# A minibinder against a Sphingomonas DsrE family protein

The binder covers a largely nonpolar surface on a DsrE family protein from Sphingomonas: a helix face rich in alanine and leucine, with neighbouring strands and a few charged residues. The starting design, 69 residues long, meets it with helices 1 and 3. Everything said here about structures and binding comes from computed predictions, not measurements.

Target: MPMRGLTIVVADVSSERFRTALSLASATAALGARARIFLQGESVSILREPIVGWEDDACANAGLPTLRAQYRDARDLGVRFILCQSGLHLTGAEPRDYDPATEFAGMVSVLTDLGDDRLLVV

Starting design: YRQQVIDLLDRVIDMVEGDPTEEEVQDVIDKLQAVIANMPPLPENAGTRRAAEILLALSQQIFDKVPNS

The two are predicted to dock like this:
Amino acid sequence: MPMRGLTIVVADVSSERFRTALSLASATAALGARARIFLQGESVSILREPIVGWEDDACANAGLPTLRAQYRDARDLGVRFILCQSGLHLTGAEPRDYDPATEFAGMVSVLTDLGDDRLLVV
Amino acid sequence: YRQQVIDLLDRVIDMVEGDPTEEEVQDVIDKLQAVIANMPPLPENAGTRRAAEILLALSQQIFDKVPNS
Repeated sequence: MPMRGLTIVVADVSSERFRTALSLASATAALGARARIFLQGESVSILREPIVGWEDDACANAGLPTLRAQYRDARDLGVRFILCQSGLHLTGAEPRDYDPATEFAGMVSVLTDLGDDRLLVV
Repeated sequence: YRQQVIDLLDRVIDMVEGDPTEEEVQDVIDKLQAVIANMPPLPENAGTRRAAEILLALSQQIFDKVPNS
């Protein structure tokens, strides 16, 4: 039985909630299924380099990954990151501000290609 | 082992979307710990083990946020 993919829409700029998205997508990818994270609106700023979480010092002191480390692990597992093009416009960001592997699309394109994926909004 | 972790992933997603009880979250934690402990350290299990470990860490974070009753 093929495993259902997971598509996660990130609607908030909270790095804490984004870490939840990274965890779920990473687990899905580690199991061999498609995992996509779509960053909507101002949330695109979360991945604008340099990637920094407000909780990074606390995480490091507790032996937990920083936001950047968790993001890198997710990408290494095959998680796809898709940024909302209007979000780049809204925040003044440019594609070069992001990991070269980053995809850019609109919500309609993401939902049109949803297939059988489980859809989650965080 | 893989199917067990897939089922547990679905439970964790449900917990993220909802308001799980402390008991529901603890049950998922217990099952994830058991799967990790029992899974042979074979290369073909690496992905499944990684997923279980990620889900365990997330479930423990969820547990810390559940209000005591």

Each trial makes changes to the best binder so far, called the template, and is compared with it.

1. What happens with V12I and K65R? Val12 grazes the target's Leu24, and Lys65 forms a salt bridge with its Glu16. Result: Predicted binding is essentially unchanged, and the template stays. Both replacements preserve the chemistry and the contacts, although binder Val16 loses target Leu24.

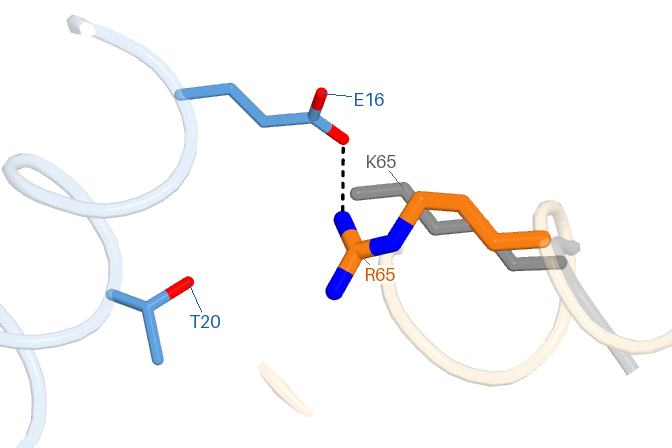
K65R near target Glu16 and Thr20, with the old side chain gray, the new one orange and target residues blue. These views use one predicted model apiece and draw its polar contacts as dashes; the text counts only contacts that most of the models share.

2. How do R50T and L55F fare? On helix 3, Arg50 lies against target Ala30 and pairs with Asp73, while Leu55 rests on Ala27. Result: The modelled interaction gets weaker, so both are dropped. Thr50 keeps Ala30 without the salt bridge, and Phe55 keeps Ala27. Helix 1 loses contacts with target Leu6, Thr28 and Arg118, perhaps because the bulkier ring shifts the binder.

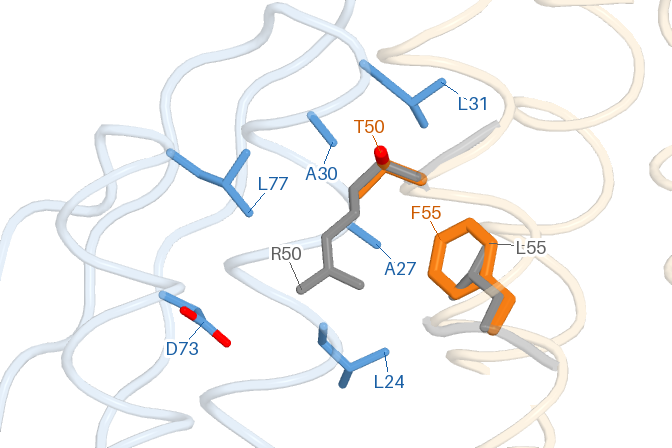
L55F and R50T beside target Ala27, Ala30 and Asp73.

3. What about R50K with P67R? Arg50 contacts target Ala30 and Asp73; Pro67, late in helix 3, has no lasting target contact. Result: Predicted affinity increases greatly, and this becomes the template. Lys50 keeps Ala30 but lacks the salt bridge, and Arg67 makes no steady contact. The contacts do not explain the gain, and neither change can be credited alone.

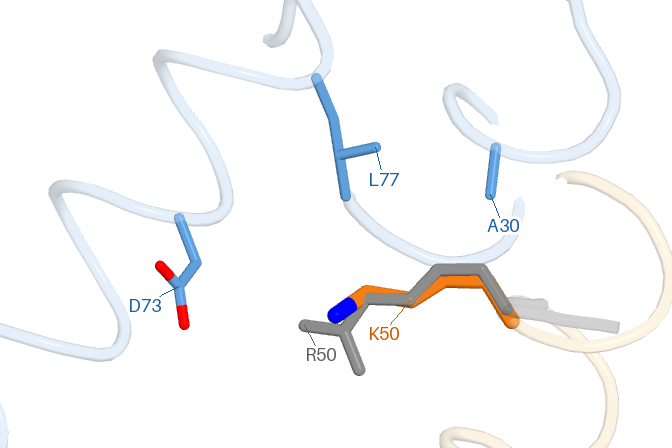
R50K with target Ala30, Asp73 and Leu77.

4. What follows from Y1M, I6E and E17Q? Tyr1 is clear of the target. On helix 1, Ile6 touches target Met3 and Leu31, and Glu17 lies against Leu120 while pairing with Arg118. Result: Predicted binding is improved, and all three enter the template. Met1 remains free, Glu6 keeps only Met3, and Gln17 only Leu120. Binder Lys50 gains target Leu77, while binder Ile13 loses target Leu6. The new Leu77 contact may help, but the cause is unresolved.

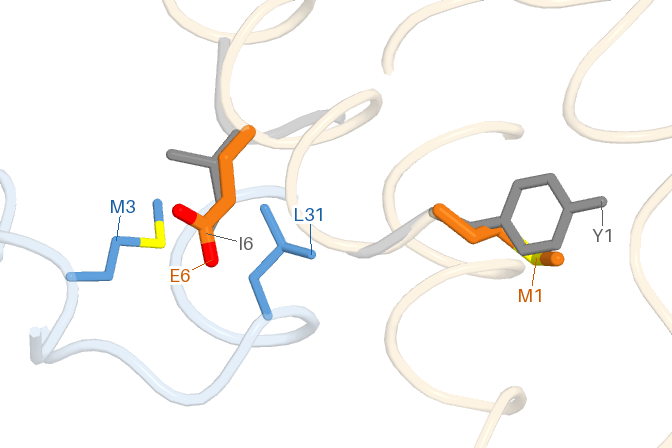
I6E and Y1M, shown with target Met3 and Leu31.

5. Do R2G and D14E make a difference? Arg2 leans on target Leu31 and hydrogen-bonds to its backbone; Asp14 forms a salt bridge with target Arg118. Result: Predicted affinity holds about level, leaving the template in place. Gly2 only brushes Leu31, Glu14 has no steady partner, and binder Ile13 loses Arg118. These contacts appear dispensable, possibly because water competes for the polar ones.

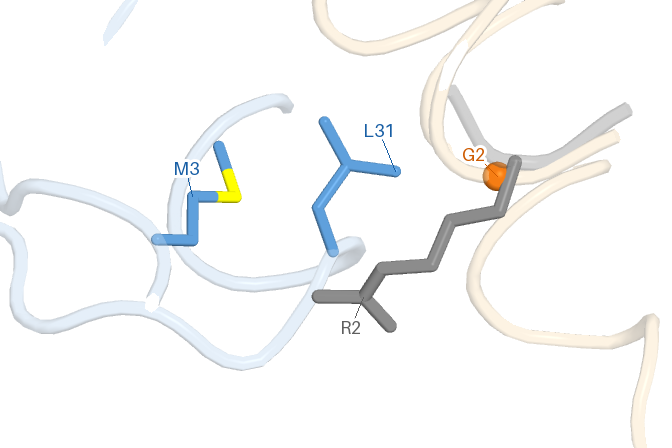
R2G near target Met3 and Leu31.

6. How does the complex respond to D14N, A51F and L55Y? Asp14 pairs with target Arg118, Ala51 sits against Ala27 and Leu31, and Leu55 also meets Ala27. Result: The set is predicted to destabilize the complex severely and is discarded. No reliable binding pose emerges. Two aromatic rings may be too much where the helices approach closely, though the lost charge could contribute.

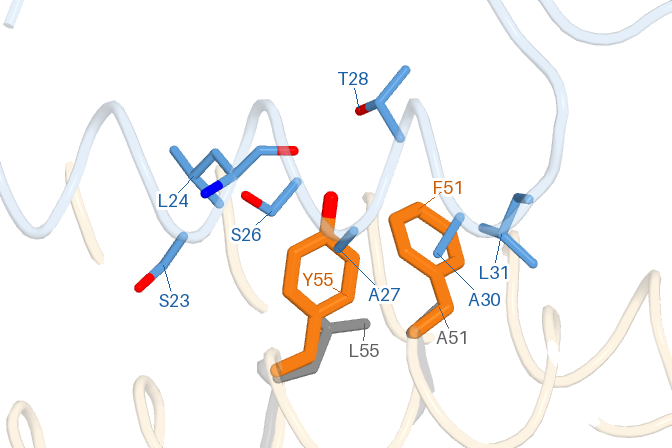
A51F and L55Y laid onto the earlier design's pose, near target Ala27 and Leu31.

7. What do I13L and G47V do? Ile13 nestles among target Leu24, Arg118 and Leu120, while Gly47, on helix 3, skims Ala30 and Leu31. Result: Predicted binding is reduced, and the template stands. Leu13 trades Leu120 for Leu6, Val47 skims only Ala30, and binder Leu9 gains target Met3. Binder Thr48 and Lys50 lose Leu31 and Ala30 respectively, suggesting that a side chain at 47 nudges this end of the helix away.

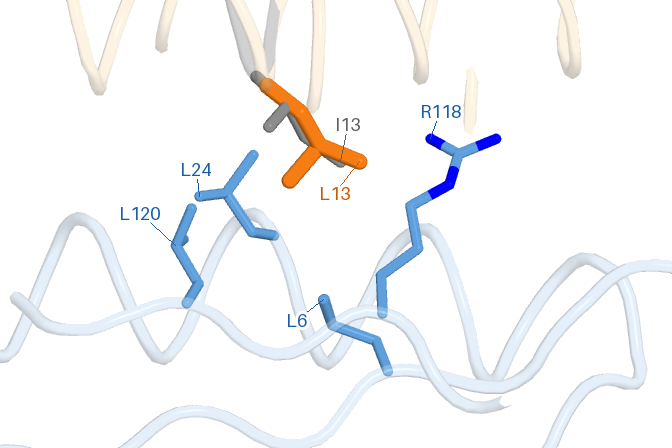
I13L among target Leu6, Leu24, Arg118 and Leu120.

8. What comes of I13T, A51Q and K65R? Ile13 contacts target Leu24, Arg118 and Leu120, Ala51 faces Ala27 and Leu31, and Lys65 pairs with Glu16. Result: Predicted affinity decreases sharply, so none is kept. The binder cannot be placed with confidence. Since trial 1 tolerates K65R, the likelier causes are the two polar replacements facing nonpolar surface.

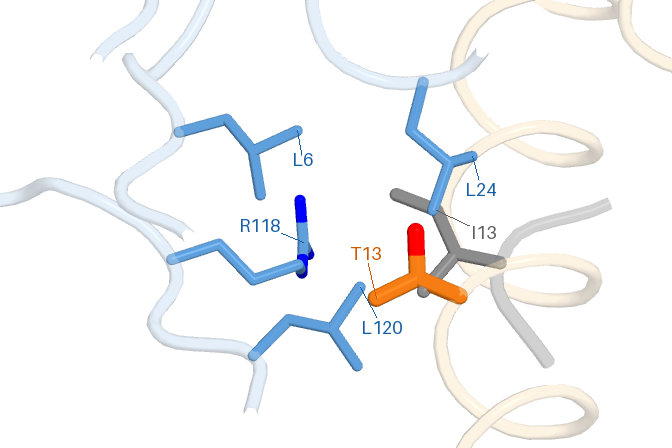
I13T with target Leu6, Leu24, Arg118 and Leu120.

9. Where do V16M, A51N and L58I lead? Val16 covers target Thr20 and Leu24, Ala51 meets Ala27 and Leu31, and Leu58 spans Thr20, Ser23 and Leu24. Result: The modelled interaction gets much weaker, and the template is retained. The pose is again uncertain. A third larger replacement for Ala51 hints at limited room there, but none is tested alone.

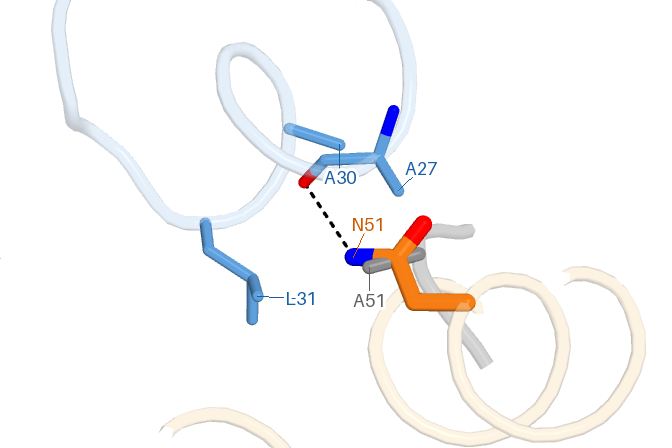
A51N beside target Ala27, Ala30 and Leu31.

10. What is the effect of E6D, D14E and L55Y? Glu6 touches target Met3, Asp14 pairs with Arg118, and Leu55 rests on Ala27. Result: Predicted binding is greatly reduced, and the changes are set aside. Asp6 keeps Met3 and adds a salt bridge and a backbone hydrogen bond with Arg118, Glu14 disengages, and Tyr55 stays on Ala27. Binder Arg2 gains Met3 and Leu9 gains Arg118, but Ile13 loses Arg118, and both Ile13 and Val16 lose target Leu24. Tyr55 may pry helix 1 off that leucine, a loss the new polar bonds seemingly cannot repay.

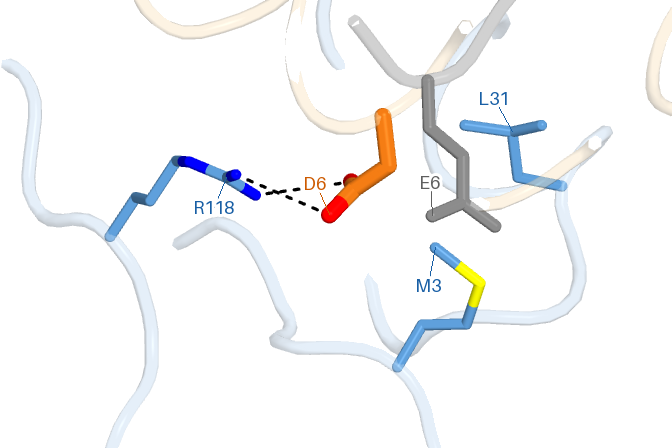
E6D near target Met3, Leu31 and Arg118.

11. Do E24Q and S59A matter? Neither Glu24 on helix 2 nor Ser59 on helix 3 consistently touches the target. Result: The modelled interaction is about as strong as before, and the template stays. Both new residues are also out of contact, which probably accounts for it.

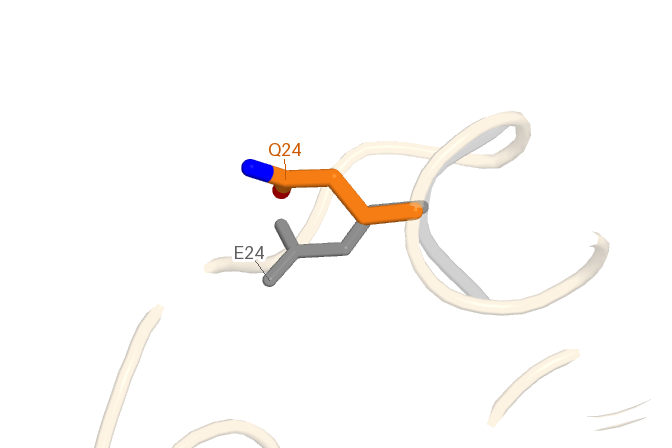
E24Q, with no target residue close enough to draw.

12. How do I13E, G47W and L58F turn out? Ile13 lies among target Leu24, Arg118 and Leu120, Gly47 skims Ala30 and Leu31, and Leu58 covers Thr20, Ser23 and Leu24. Result: The trio is predicted to destabilize the complex and is not adopted. Glu13 keeps its neighbours and pairs with Arg118, but binder Asp10 and Asp14 lose their bridges to it. Trp47 reaches target Leu77, Phe58 loses Leu24, and binder Thr48 loses Leu31. Both a charge among leucines and extra bulk at 47 could be costly.

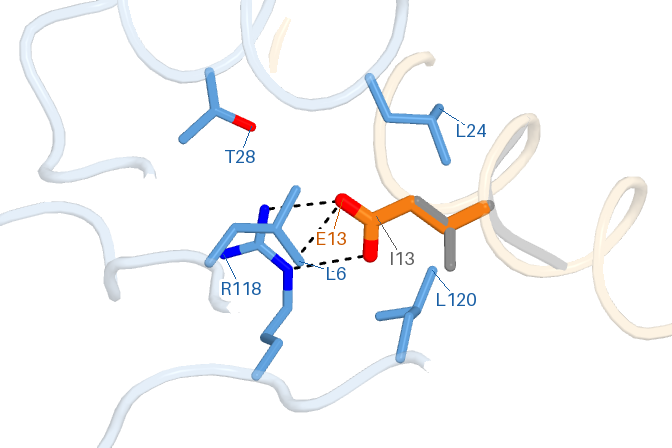
I13E surrounded by target Leu6, Leu24, Thr28, Arg118 and Leu120.

13. What do R2G and I54S bring? Arg2 holds target Leu31, and Ile54 lies across Ser23, Ser26 and Ala27. Result: Predicted affinity decreases, so the template remains. Gly2 loses contact, Ser54 scarcely reaches its three neighbours, and binder Val16 loses target Leu24. Because trial 5 tolerates R2G, the likely cause is serine's failure to cover this shallow patch.

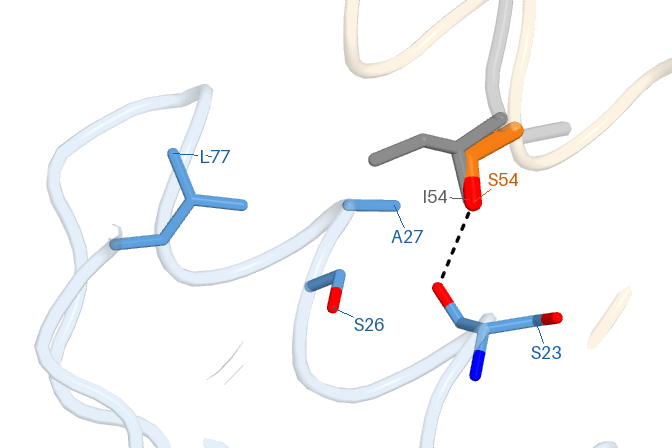
I54S near target Ser23, Ser26, Ala27 and Leu77.

14. What happens with E6S, D10M and Q17Y? Along helix 1, Glu6 touches target Met3, Asp10 pairs with Arg118, and Gln17 meets Leu120. Result: Predicted binding is roughly unchanged, and none is carried forward. Ser6 keeps Met3, Met10 lies against Arg118, and Tyr17 keeps Leu120 while hydrogen-bonding to the backbone of target Val121. Binder Ile13 and Asp14 lose Arg118, and Val16 loses Leu24. Gains may offset losses; salt bridges to Arg118 seem optional.

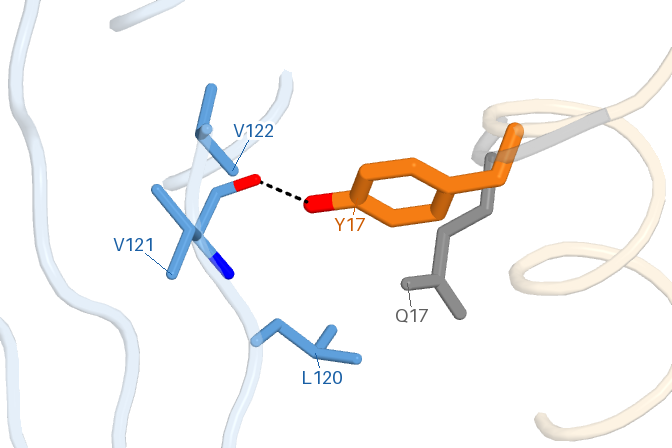
Q17Y beside target Leu120, Val121 and Val122.

15. What about I13L with K31E? Ile13 contacts target Leu24, Arg118 and Leu120; Lys31, on binder helix 2, has no steady target contact. Result: Predicted affinity hardly moves, and the template is kept. Leu13 again swaps Leu120 for Leu6, and Glu31 stays free. Leucine seems an adequate nonpolar substitute, which points to G47V as the liability in trial 7.

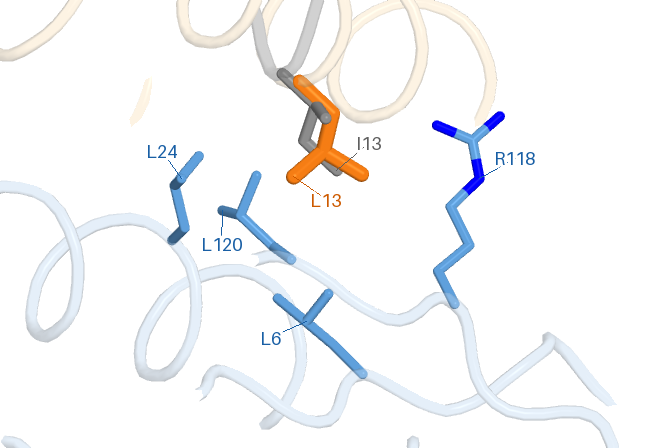
I13L against target Leu6, Leu24, Arg118 and Leu120.

16. How do Q4E and K65R compare with the template? Gln4, on helix 1, is clear of the target, and Lys65 pairs with target Glu16. Result: The modelled interaction stays much the same, as does the template. Neither new residue makes a steady contact, so the Glu16 bridge probably adds little.

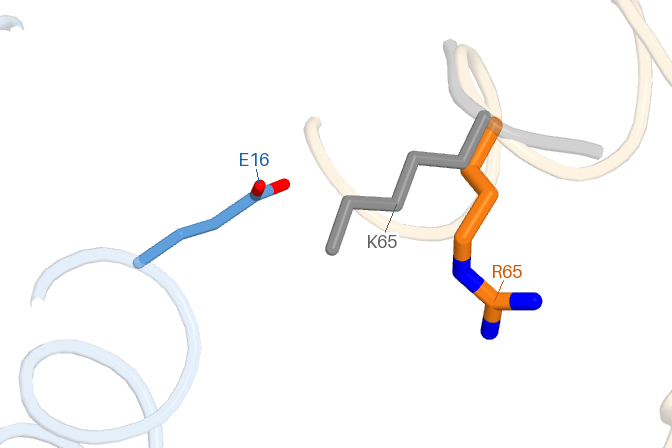
K65R with target Glu16.

The best design is the template from trial 4. It carries Y1M, I6E, E17Q, R50K and P67R, its predicted binding is greatly improved over the start, and its interface is modelled with confidence.

Final design: MRQQVEDLLDRVIDMVQGDPTEEEVQDVIDKLQAVIANMPPLPENAGTRKAAEILLALSQQIFDKVRNS

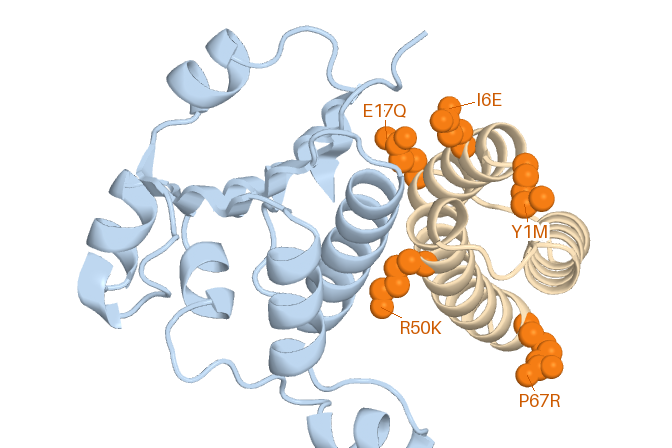
The whole final complex, with the target pale blue, the binder pale orange and side chains that differ from the start as orange spheres.

The predictions favor a close, nonpolar fit along the target helix from Thr20 to Leu31. On binder helix 1, that means isoleucine or leucine at 13, with Val5, Leu9 and Val16 alongside. On helix 3, they favor tiny residues at 47 and 51, aliphatic ones at 54, 55 and 58, and Lys50 against target Ala30 and Leu77. Binder positions 2, 6, 10, 14, 17 and 65 appear more forgiving, and salt bridges are a poor guide to predicted affinity. The changes to avoid, each tested only alongside others, are larger side chains at 47 or 51, aromatic rings at 55, and polar residues at 13 or 54.